Mutations at the interface of an antibody Fv with a copper chaperone

An arginine projects from a helix of the target, a copper chaperone from Methylophilaceae, and meets an acidic side chain from each chain of the starting antibody Fv. All structures and binding effects described here are predicted by computation, and none has been measured in a laboratory.

Target sequence: MTTYKVEKISCMGCVNAITRVLQQGDATARVDADLTSKLIHVEASLSVEEVQQRLERAGYPAVLQA

Starting design: VH: QVQLVQSGAEVKKPGSSVKVSCKASGGTFSNDEVSWVRQAPGQGLEWMGWIFPSDGITNYAQKFQGRVIITADESSNTAYMELNSLKSEDTAVYYCAKQLLEETPRGRYFLNVALDIWGQGTMVTVSS VL: DIVLTQTPLSLPVSLGDQASISCRSSQSLDSSGVFSFVHWYLQKPGQSPKLLIYKDSIRFSGVPDRFSGSGSGTDFTLKISRVEAEDLGVYFCSQDNHKGEYTFGAGTKLELK

Predicted structure:
């Protein structure tokens, strides 16, 4: 499980779009989001680079967190 | 279990508007994507748009852009679809439907993209 | 926009037959690698559509295991291993993009010979 800061998430529609985008690369991907902290927790077989590339292309630049 | 209950059938004249309601019972819309889908007699299904009732954000199919208005009242668990400038080809059954939700290990929603719960449909007839 | 082409449009069967319904998506999926899952619905006369299969092959809760979905790329198939009377109706495939914009196939009517 990896955590990203995604400043542009503001609603469940954003979380839904992120989930769809990641599931296109890994159908079993799971996304758990906190809209207050703007953190997402991703469980997927995708690399950090692939997660970040997919999210950036969808308009949701993501910064890996510690 | 959540059920979607829609307003009753309507007969409208060309050029008028219709507003169909969709109420959630047995639960709430709080994390749902609610879609509107129509079906003309003897025809297939046509997606019109969706709303997230929690924040009012919408997305409309290009065909209906400018004619459809989708709204929601989160406090009443009710979504609405208004279609204006009605024509005879708008005669159809109008459905609301919600997206499939799955729990995550943290107890939050893992959102899926299929429509698992559908309202009973609302027949709208447009005739002169 | 994605166009979904279902074949056949009408599928006459006897009870107990195997049935197979095809859904082919157009190649309008964009070059960024965005592709969408296929979902399958059954609509019985006078009823709302009911979800059968989502994400290509996952059976929805309560759907009998005689229903199976498969496919990849642009070609997807719904199979019924042994048709029962309760399976008669119109089957729709559907796809969505990352913005949640849905497209439905024209439908396949499963009916008795």
């Amino acid at each position: 499980m990896t955590t990203y800061k995604v400043e542009k998430i503001s609603c469940m529609g954003c979380v839904n779009a992120i989930t769809r985008v990641l599931q296109q690369g890994d159908a079993t991907a799971r996304v758990d989001a906190d809209l207050t902290s703007k953190l997402i927790h991703v469980e997927a077989s995708l690399s950090v680079e692939e997660v970040q590339q997919r999210l950036e292309r969808a308009g949701y630049p993501a910064v890996l967190q510690a | 279990q959540v059920q979607l209950v829609q307003s009753g059938a309507e007969v409208k004249k060309p050029g008028s508007s219709v507003k169909v309601s969709c109420k959630a019972s047995g639960g709430t819309f709080s994390n749902d994507e609610v879609s509107w889908v129509r079906q003309a007699p003897g025809q297939g299904l046509e997606w019109m748009g969706w709303i997230f009732p929690s924040d009012g954000i919408t997305n409309y199919a290009q065909k209906f852009q400018g004619r459809v208005i989708i709204t929601a009242d989160e406090s009443s668990n009710t979504a609405y679809m208004e279609l204006n400038s009605l024509k005879s080809e708008d005669t159809a059954v109008y459905y609301c439907a919600k997206q499939l939700l799955e729990e995550t290990p943290r107890g939050r929603y893992f959102l899926n993209v299929a429509l698992d719960i559908w309202g009973q449909g609302t027949m709208v007839t447009v005739s002169s | 926009d994605i166009v979904l082409t279902q074949t056949p449009l009408s599928l006459p069967v006897s009870l107990g037959d195997q049935a197979s319904i095809s859904c082919r998506s157009s190649q309008s999926l964009d070059s960024s690698g965005v592709f969408s899952f296929v979902h399958w619905y059954l609509q019985k006369p006078g009823q709302s559509p009911k979800l059968l299969i989502y994400k290509d092959s996952i059976r929805f809760s309560g759907v009998p295991d005689r229903f199976s979905g498969s496919g990849s790329g642009t070609d997807f198939t719904l199979k019924i291993s042994r048709v029962e009377a309760e399976d008669l109706g119109v089957y729709f495939c559907s796809q969505d993009n990352h913005k949640g914009e849905y497209t439905f196939g024209a439908g396949t009517k499963l009916e008795l010979k």

Numbering runs sequentially along each chain and follows no antibody scheme. Binder residues are marked heavy-chain or light-chain, and the rest, including that arginine, R20, belong to the target. Each variant is made from the best design so far, the incumbent, and compared with it.

1. Heavy-chain F52L + V113E and light-chain F35D replace three hydrophobic residues, which rest respectively on the target's M12, G13 and N16, on R20, and on Q24. Binding drops, per the model. No reliable pose emerges. Exchanging nonpolar surface for two carboxylates may be costly, but the three effects cannot be separated.

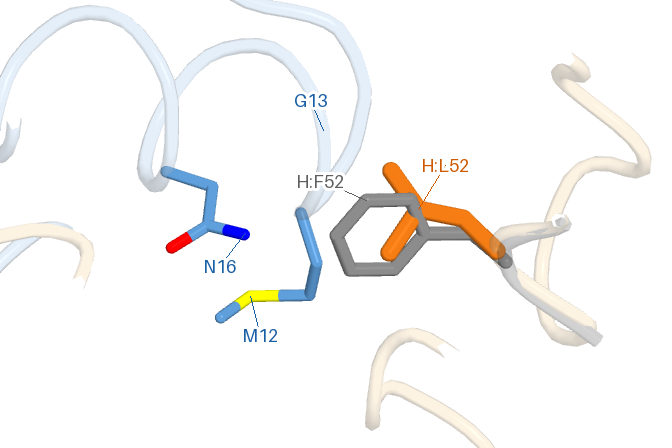
Heavy-chain F52L beside target M12, G13 and N16, with the old side chain gray, the new one orange and the target's residues blue. Only one of the repeated predictions is pictured each time, with dashes for its possible hydrogen bonds; the text follows the consensus of the predictions, so the two can differ.

2. Heavy-chain E33M, in CDR-H1, replaces a glutamate that hydrogen-bonds to N16 and forms a salt bridge with R20. Predicted binding goes down. The variant cannot be placed with confidence, probably because methionine offers similar reach without the charge that suits these two polar partners.

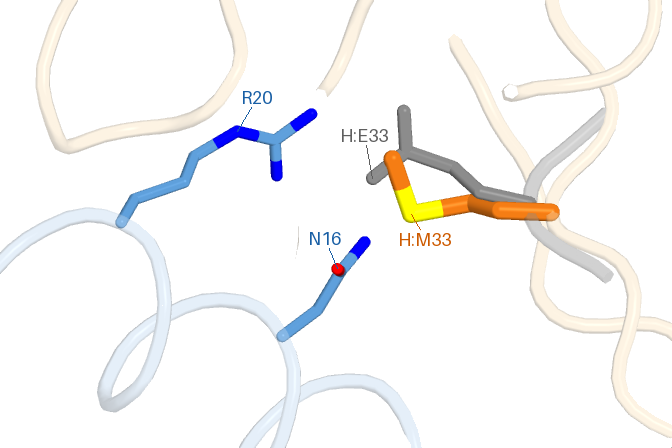
Heavy-chain E33M beside target N16 and R20.

3. Heavy-chain F52H alters the ring lying on M12, G13 and N16, while light-chain V34D + H98I changes a valine with no stable contact and a histidine that touches V21. The expected effect, relative to the incumbent, is to reduce binding. The geometry is unresolved, and no single mutation can be blamed.

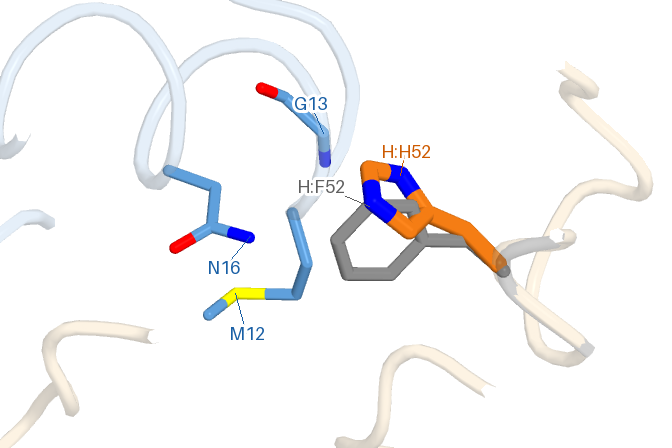
Heavy-chain F52H with target M12, G13 and N16.

4. Heavy-chain F52H + T104K + R108K pairs the same ring substitution with changes to two CDR-H3 residues that graze D32, the arginine also brushing A33. This makes for a worse predicted binder, without a dependable pose. Every variant lacking heavy-chain F52 has lost, which suggests that the surface around M12 prefers a phenyl ring, although none tests this in isolation.

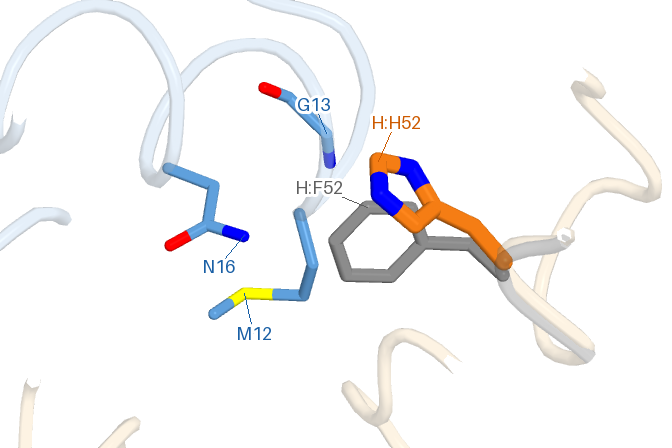
Target M12, G13 and N16 around heavy-chain F52H.

5. Light-chain F37A removes a CDR-L1 ring that lies against Q23 and A27. Modelled engagement of the target wanes. The new contacts are uncertain, but a methyl group presumably cannot cover the surface that the ring occupied near the end of the target helix.

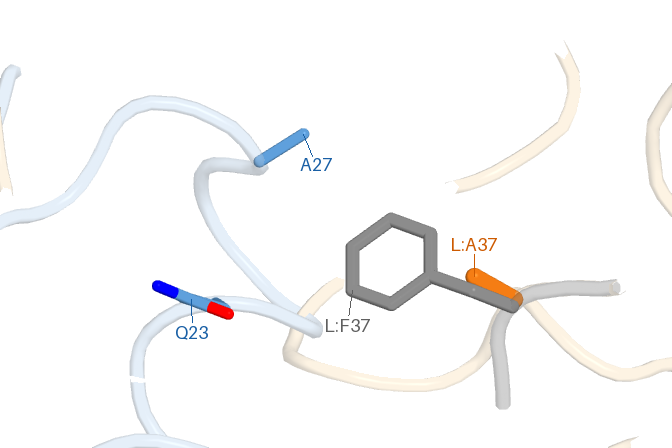
Light-chain F37A beside target Q23 and A27.

6. Heavy-chain D55H + I57L + V113L changes an aspartate at the edge of C11 and M12, an isoleucine against C11 and the valine against R20. The computed verdict is a loss. No trustworthy arrangement is found. Both leucines move a branch point outward and the histidine removes a negative charge, and any of these could disturb the fit.

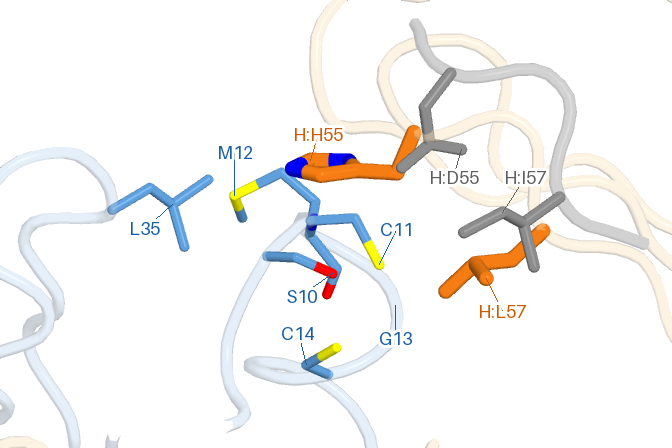
Heavy-chain D55H + I57L near target S10, C11, M12, G13, C14 and L35.

7. Light-chain V34G strips the side chain from a CDR-L1 residue with no lasting target contact. Binding falls in the model, and the pose becomes uncertain. Contacts do not explain this, though glycine may loosen the loop that presents light-chain F35 and F37.

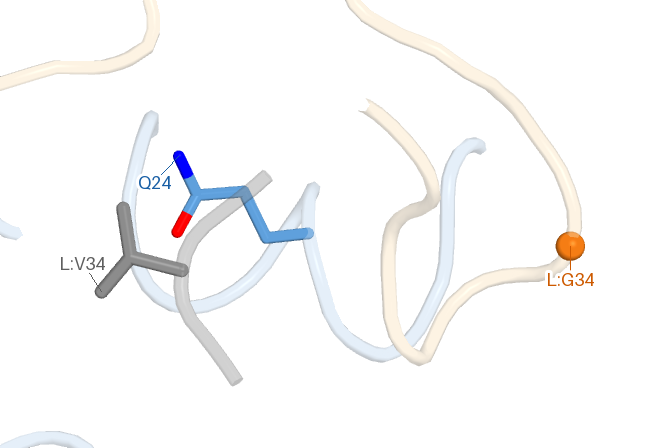
Light-chain V34G with target Q24.

8. Heavy-chain V113P replaces the CDR-H3 valine that leans on R20. Predicted binding goes down, and the complex is poorly defined. Proline restricts the backbone and lacks an amide hydrogen, so it may distort the loop beside the arginine.

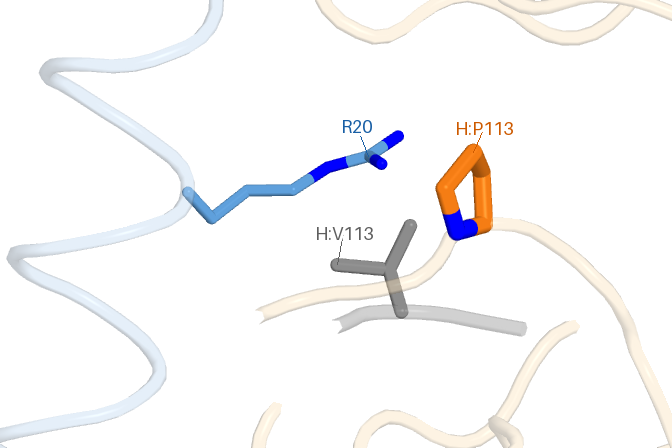
Heavy-chain V113P beside target R20.

9. Heavy-chain R106Q + Y109A and light-chain F37T shorten an arginine lying on M1, D32 and H41, a tyrosine that skims V31, and the ring on Q23 and A27. Their computed effect is to reduce binding. No pose is well supported. Losing the light-chain ring could suffice, as in variant 5, but the heavy-chain mutations may contribute.

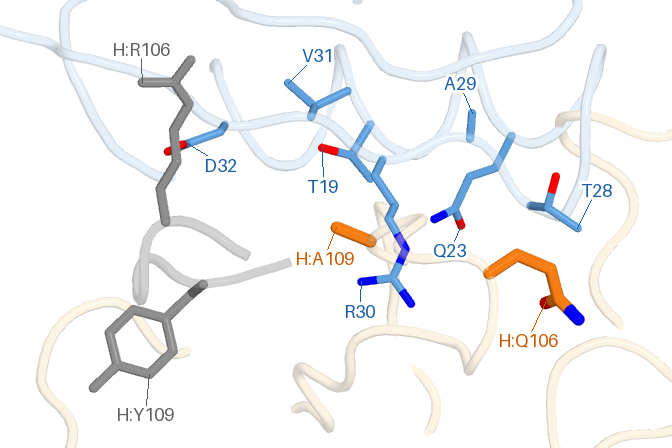
Heavy-chain R106Q + Y109A with target residues including R30, V31 and D32.

10. Heavy-chain E103R reverses the charge of a CDR-H3 residue that has no regular partner on the target. The model makes this a worse binder and cannot settle its position. No lost contact accounts for the result, though the shape or electrostatics of the loop may change. The starting design remains the incumbent.

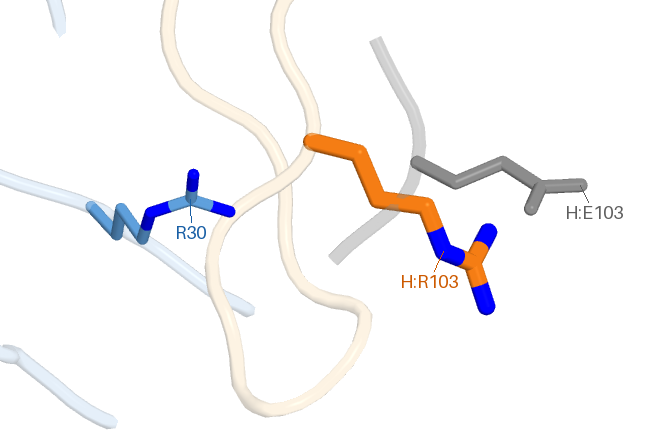
Heavy-chain E103R with target R30.

11. Heavy-chain I57S puts a small polar residue in place of the CDR-H2 isoleucine against C11. Predicted engagement intensifies, and the mutation is carried forward. Serine still touches C11, and heavy-chain D55 now settles against M12, while heavy-chain R106 leaves D32. Less bulk plausibly lets CDR-H2 sit closer, which the leucine of variant 6 would not have allowed.

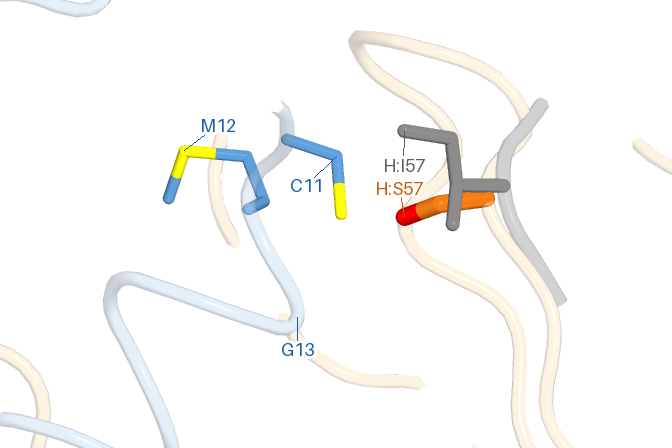
Heavy-chain I57S beside target C11, M12 and G13.

12. Light-chain S32H enlarges a CDR-L1 serine that only just reaches R57. The predicted verdict is a loss. The new residue makes a backbone hydrogen bond to R54, but light-chain F35 loses V21 and light-chain S36 loses its backbone hydrogen bond to Q24. The loop seems to shift, giving up more than it gains.

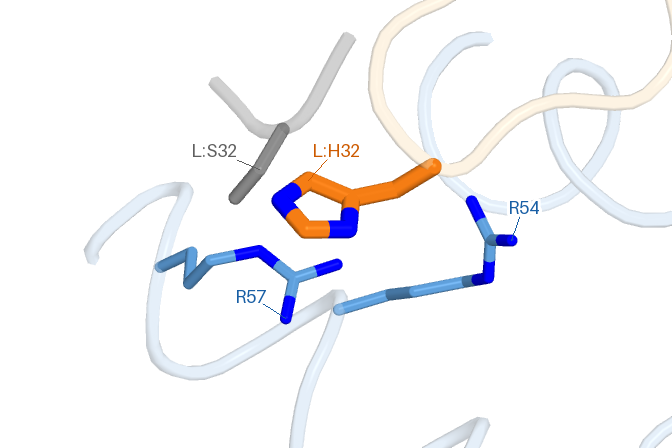
Light-chain S32H beside target R54 and R57.

13. Light-chain G100Y adds a ring at a CDR-L3 glycine in marginal contact with R20. Binding drops sharply, per the model, and no credible pose remains. There may be no room for tyrosine so near the arginine, or the turn may need backbone angles that favor glycine.

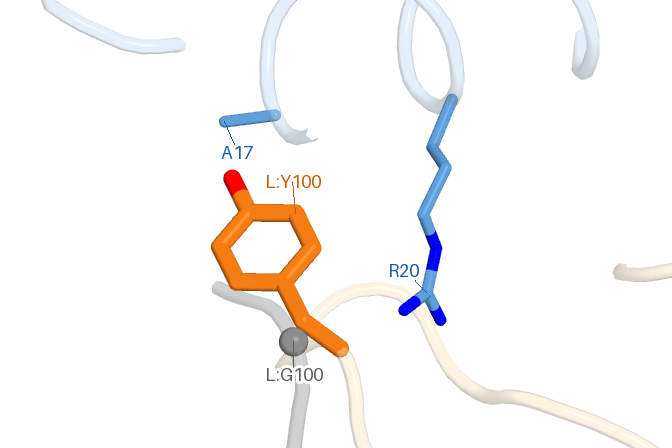
Light-chain G100Y with target A17 and R20.

14. Light-chain H98Y replaces the CDR-L3 histidine resting on V21. Computed binding goes up, and this variant becomes the incumbent. Tyrosine keeps V21 and also reaches A58. Its longer aromatic side chain probably suits the nonpolar patch formed where the two target helices meet.

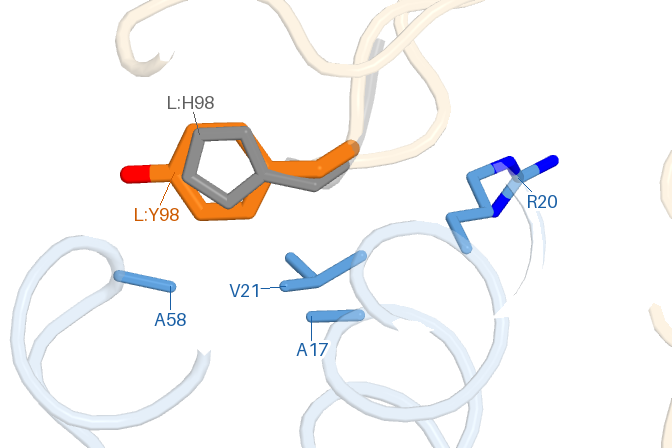
Light-chain H98Y among target A17, R20, V21 and A58.

15. Light-chain D96E lengthens the CDR-L3 aspartate that forms a salt bridge with R20. The expected effect is to improve binding, and the mutation is kept. Glutamate preserves the bridge and also lies against the arginine. Light-chain Y98 gains contact with A17 and a backbone hydrogen bond to R20, and heavy-chain R108 forms a salt bridge with D32. Hydrogen bonds from light-chain K55 to the A27 backbone and from light-chain Y102 to R20 disappear. The extra methylene apparently lets the interface reseat while the charges stay paired.

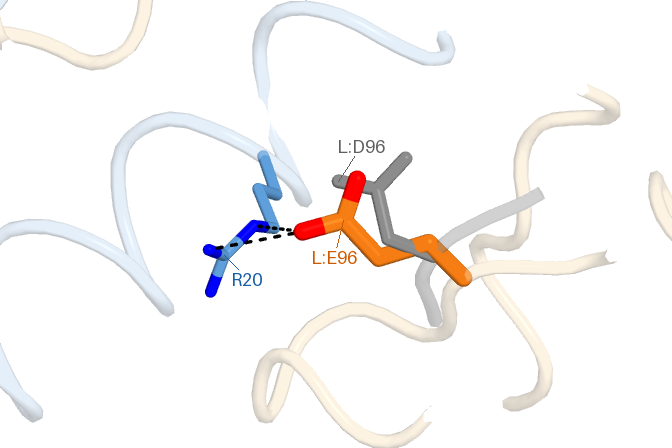
Light-chain D96E beside target R20.

16. Light-chain F35L replaces a CDR-L1 ring that by now spans V21, Q24, R54, R57 and A58. It makes for a far worse predicted binder. Leucine is left with only a backbone hydrogen bond to Q24. Hydrophobicity alone seems insufficient here, where a broad, flat ring can lie across both helices.

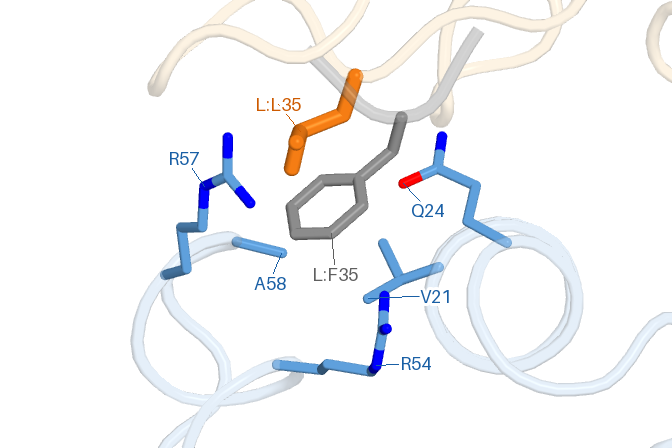
Light-chain F35L among target V21, Q24, R54, R57 and A58.

17. Heavy-chain N112L, in CDR-H3, and light-chain G33D + V34L, in CDR-L1, change three residues without persistent target contacts. Modelled engagement intensifies, and all three are retained. Heavy-chain L112 lies against N16, T19 and R20, and light-chain D33 forms a salt bridge with R57. Light-chain L34 still has no steady partner, and heavy-chain F52 loses G13. The new packing and the new charge pair are both plausible causes, but neither is isolated.

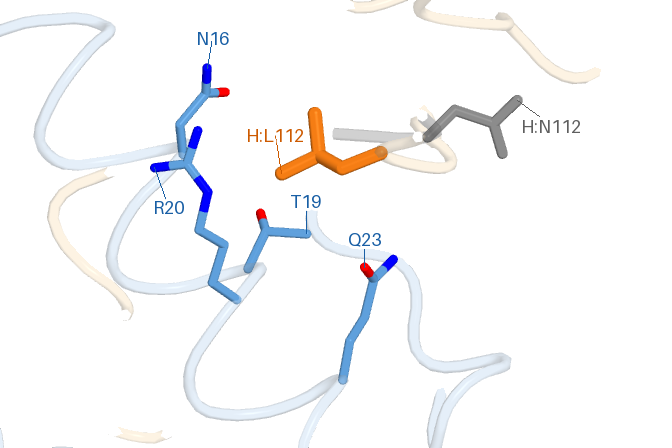
Heavy-chain N112L beside target N16, T19, R20 and Q23.

Variant 17 is the best design overall and is predicted to bind far better than the start, with a confidently modelled interface. It carries heavy-chain I57S + N112L and light-chain G33D + V34L + D96E + H98Y.

Final design: VH: QVQLVQSGAEVKKPGSSVKVSCKASGGTFSNDEVSWVRQAPGQGLEWMGWIFPSDGSTNYAQKFQGRVIITADESSNTAYMELNSLKSEDTAVYYCAKQLLEETPRGRYFLLVALDIWGQGTMVTVSS VL: DIVLTQTPLSLPVSLGDQASISCRSSQSLDSSDLFSFVHWYLQKPGQSPKLLIYKDSIRFSGVPDRFSGSGSGTDFTLKISRVEAEDLGVYFCSQENYKGEYTFGAGTKLELK

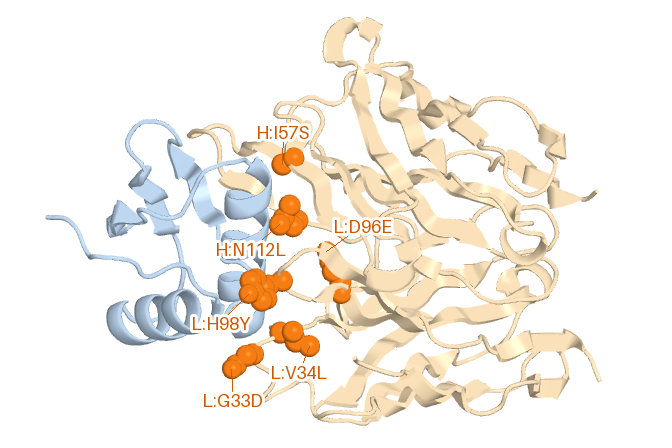
The whole final complex, with the target pale blue, the binder pale orange and the side chains that differ from the start as orange spheres.

The predictions favor a binder that surrounds R20 with both charge and packing. Glutamates at heavy-chain 33 and light-chain 96 supply the salt bridges, and heavy-chain Q99 adds a hydrogen bond. The neighboring helical surface calls for aromatic rings, with light-chain F35 and Y98 over V21 and A58, and light-chain F37 against Q23 and Q24. Beside C11, a small serine at heavy-chain 57 is preferred to isoleucine. Phenylalanine at heavy-chain 52 on M12, leucine at heavy-chain 112 along the helix and aspartate at light-chain 33 opposite R57 also appear suitable, although their support comes only from combined mutations.

The predictions disfavor shrinking the light-chain rings, removing the charge of heavy-chain E33, and adding bulky rings at light-chain S32 or G100. They also discourage glycine at light-chain 34, proline at heavy-chain 113 and charge reversal at heavy-chain 103, possibly because these unsettle the loops that present the contacting side chains.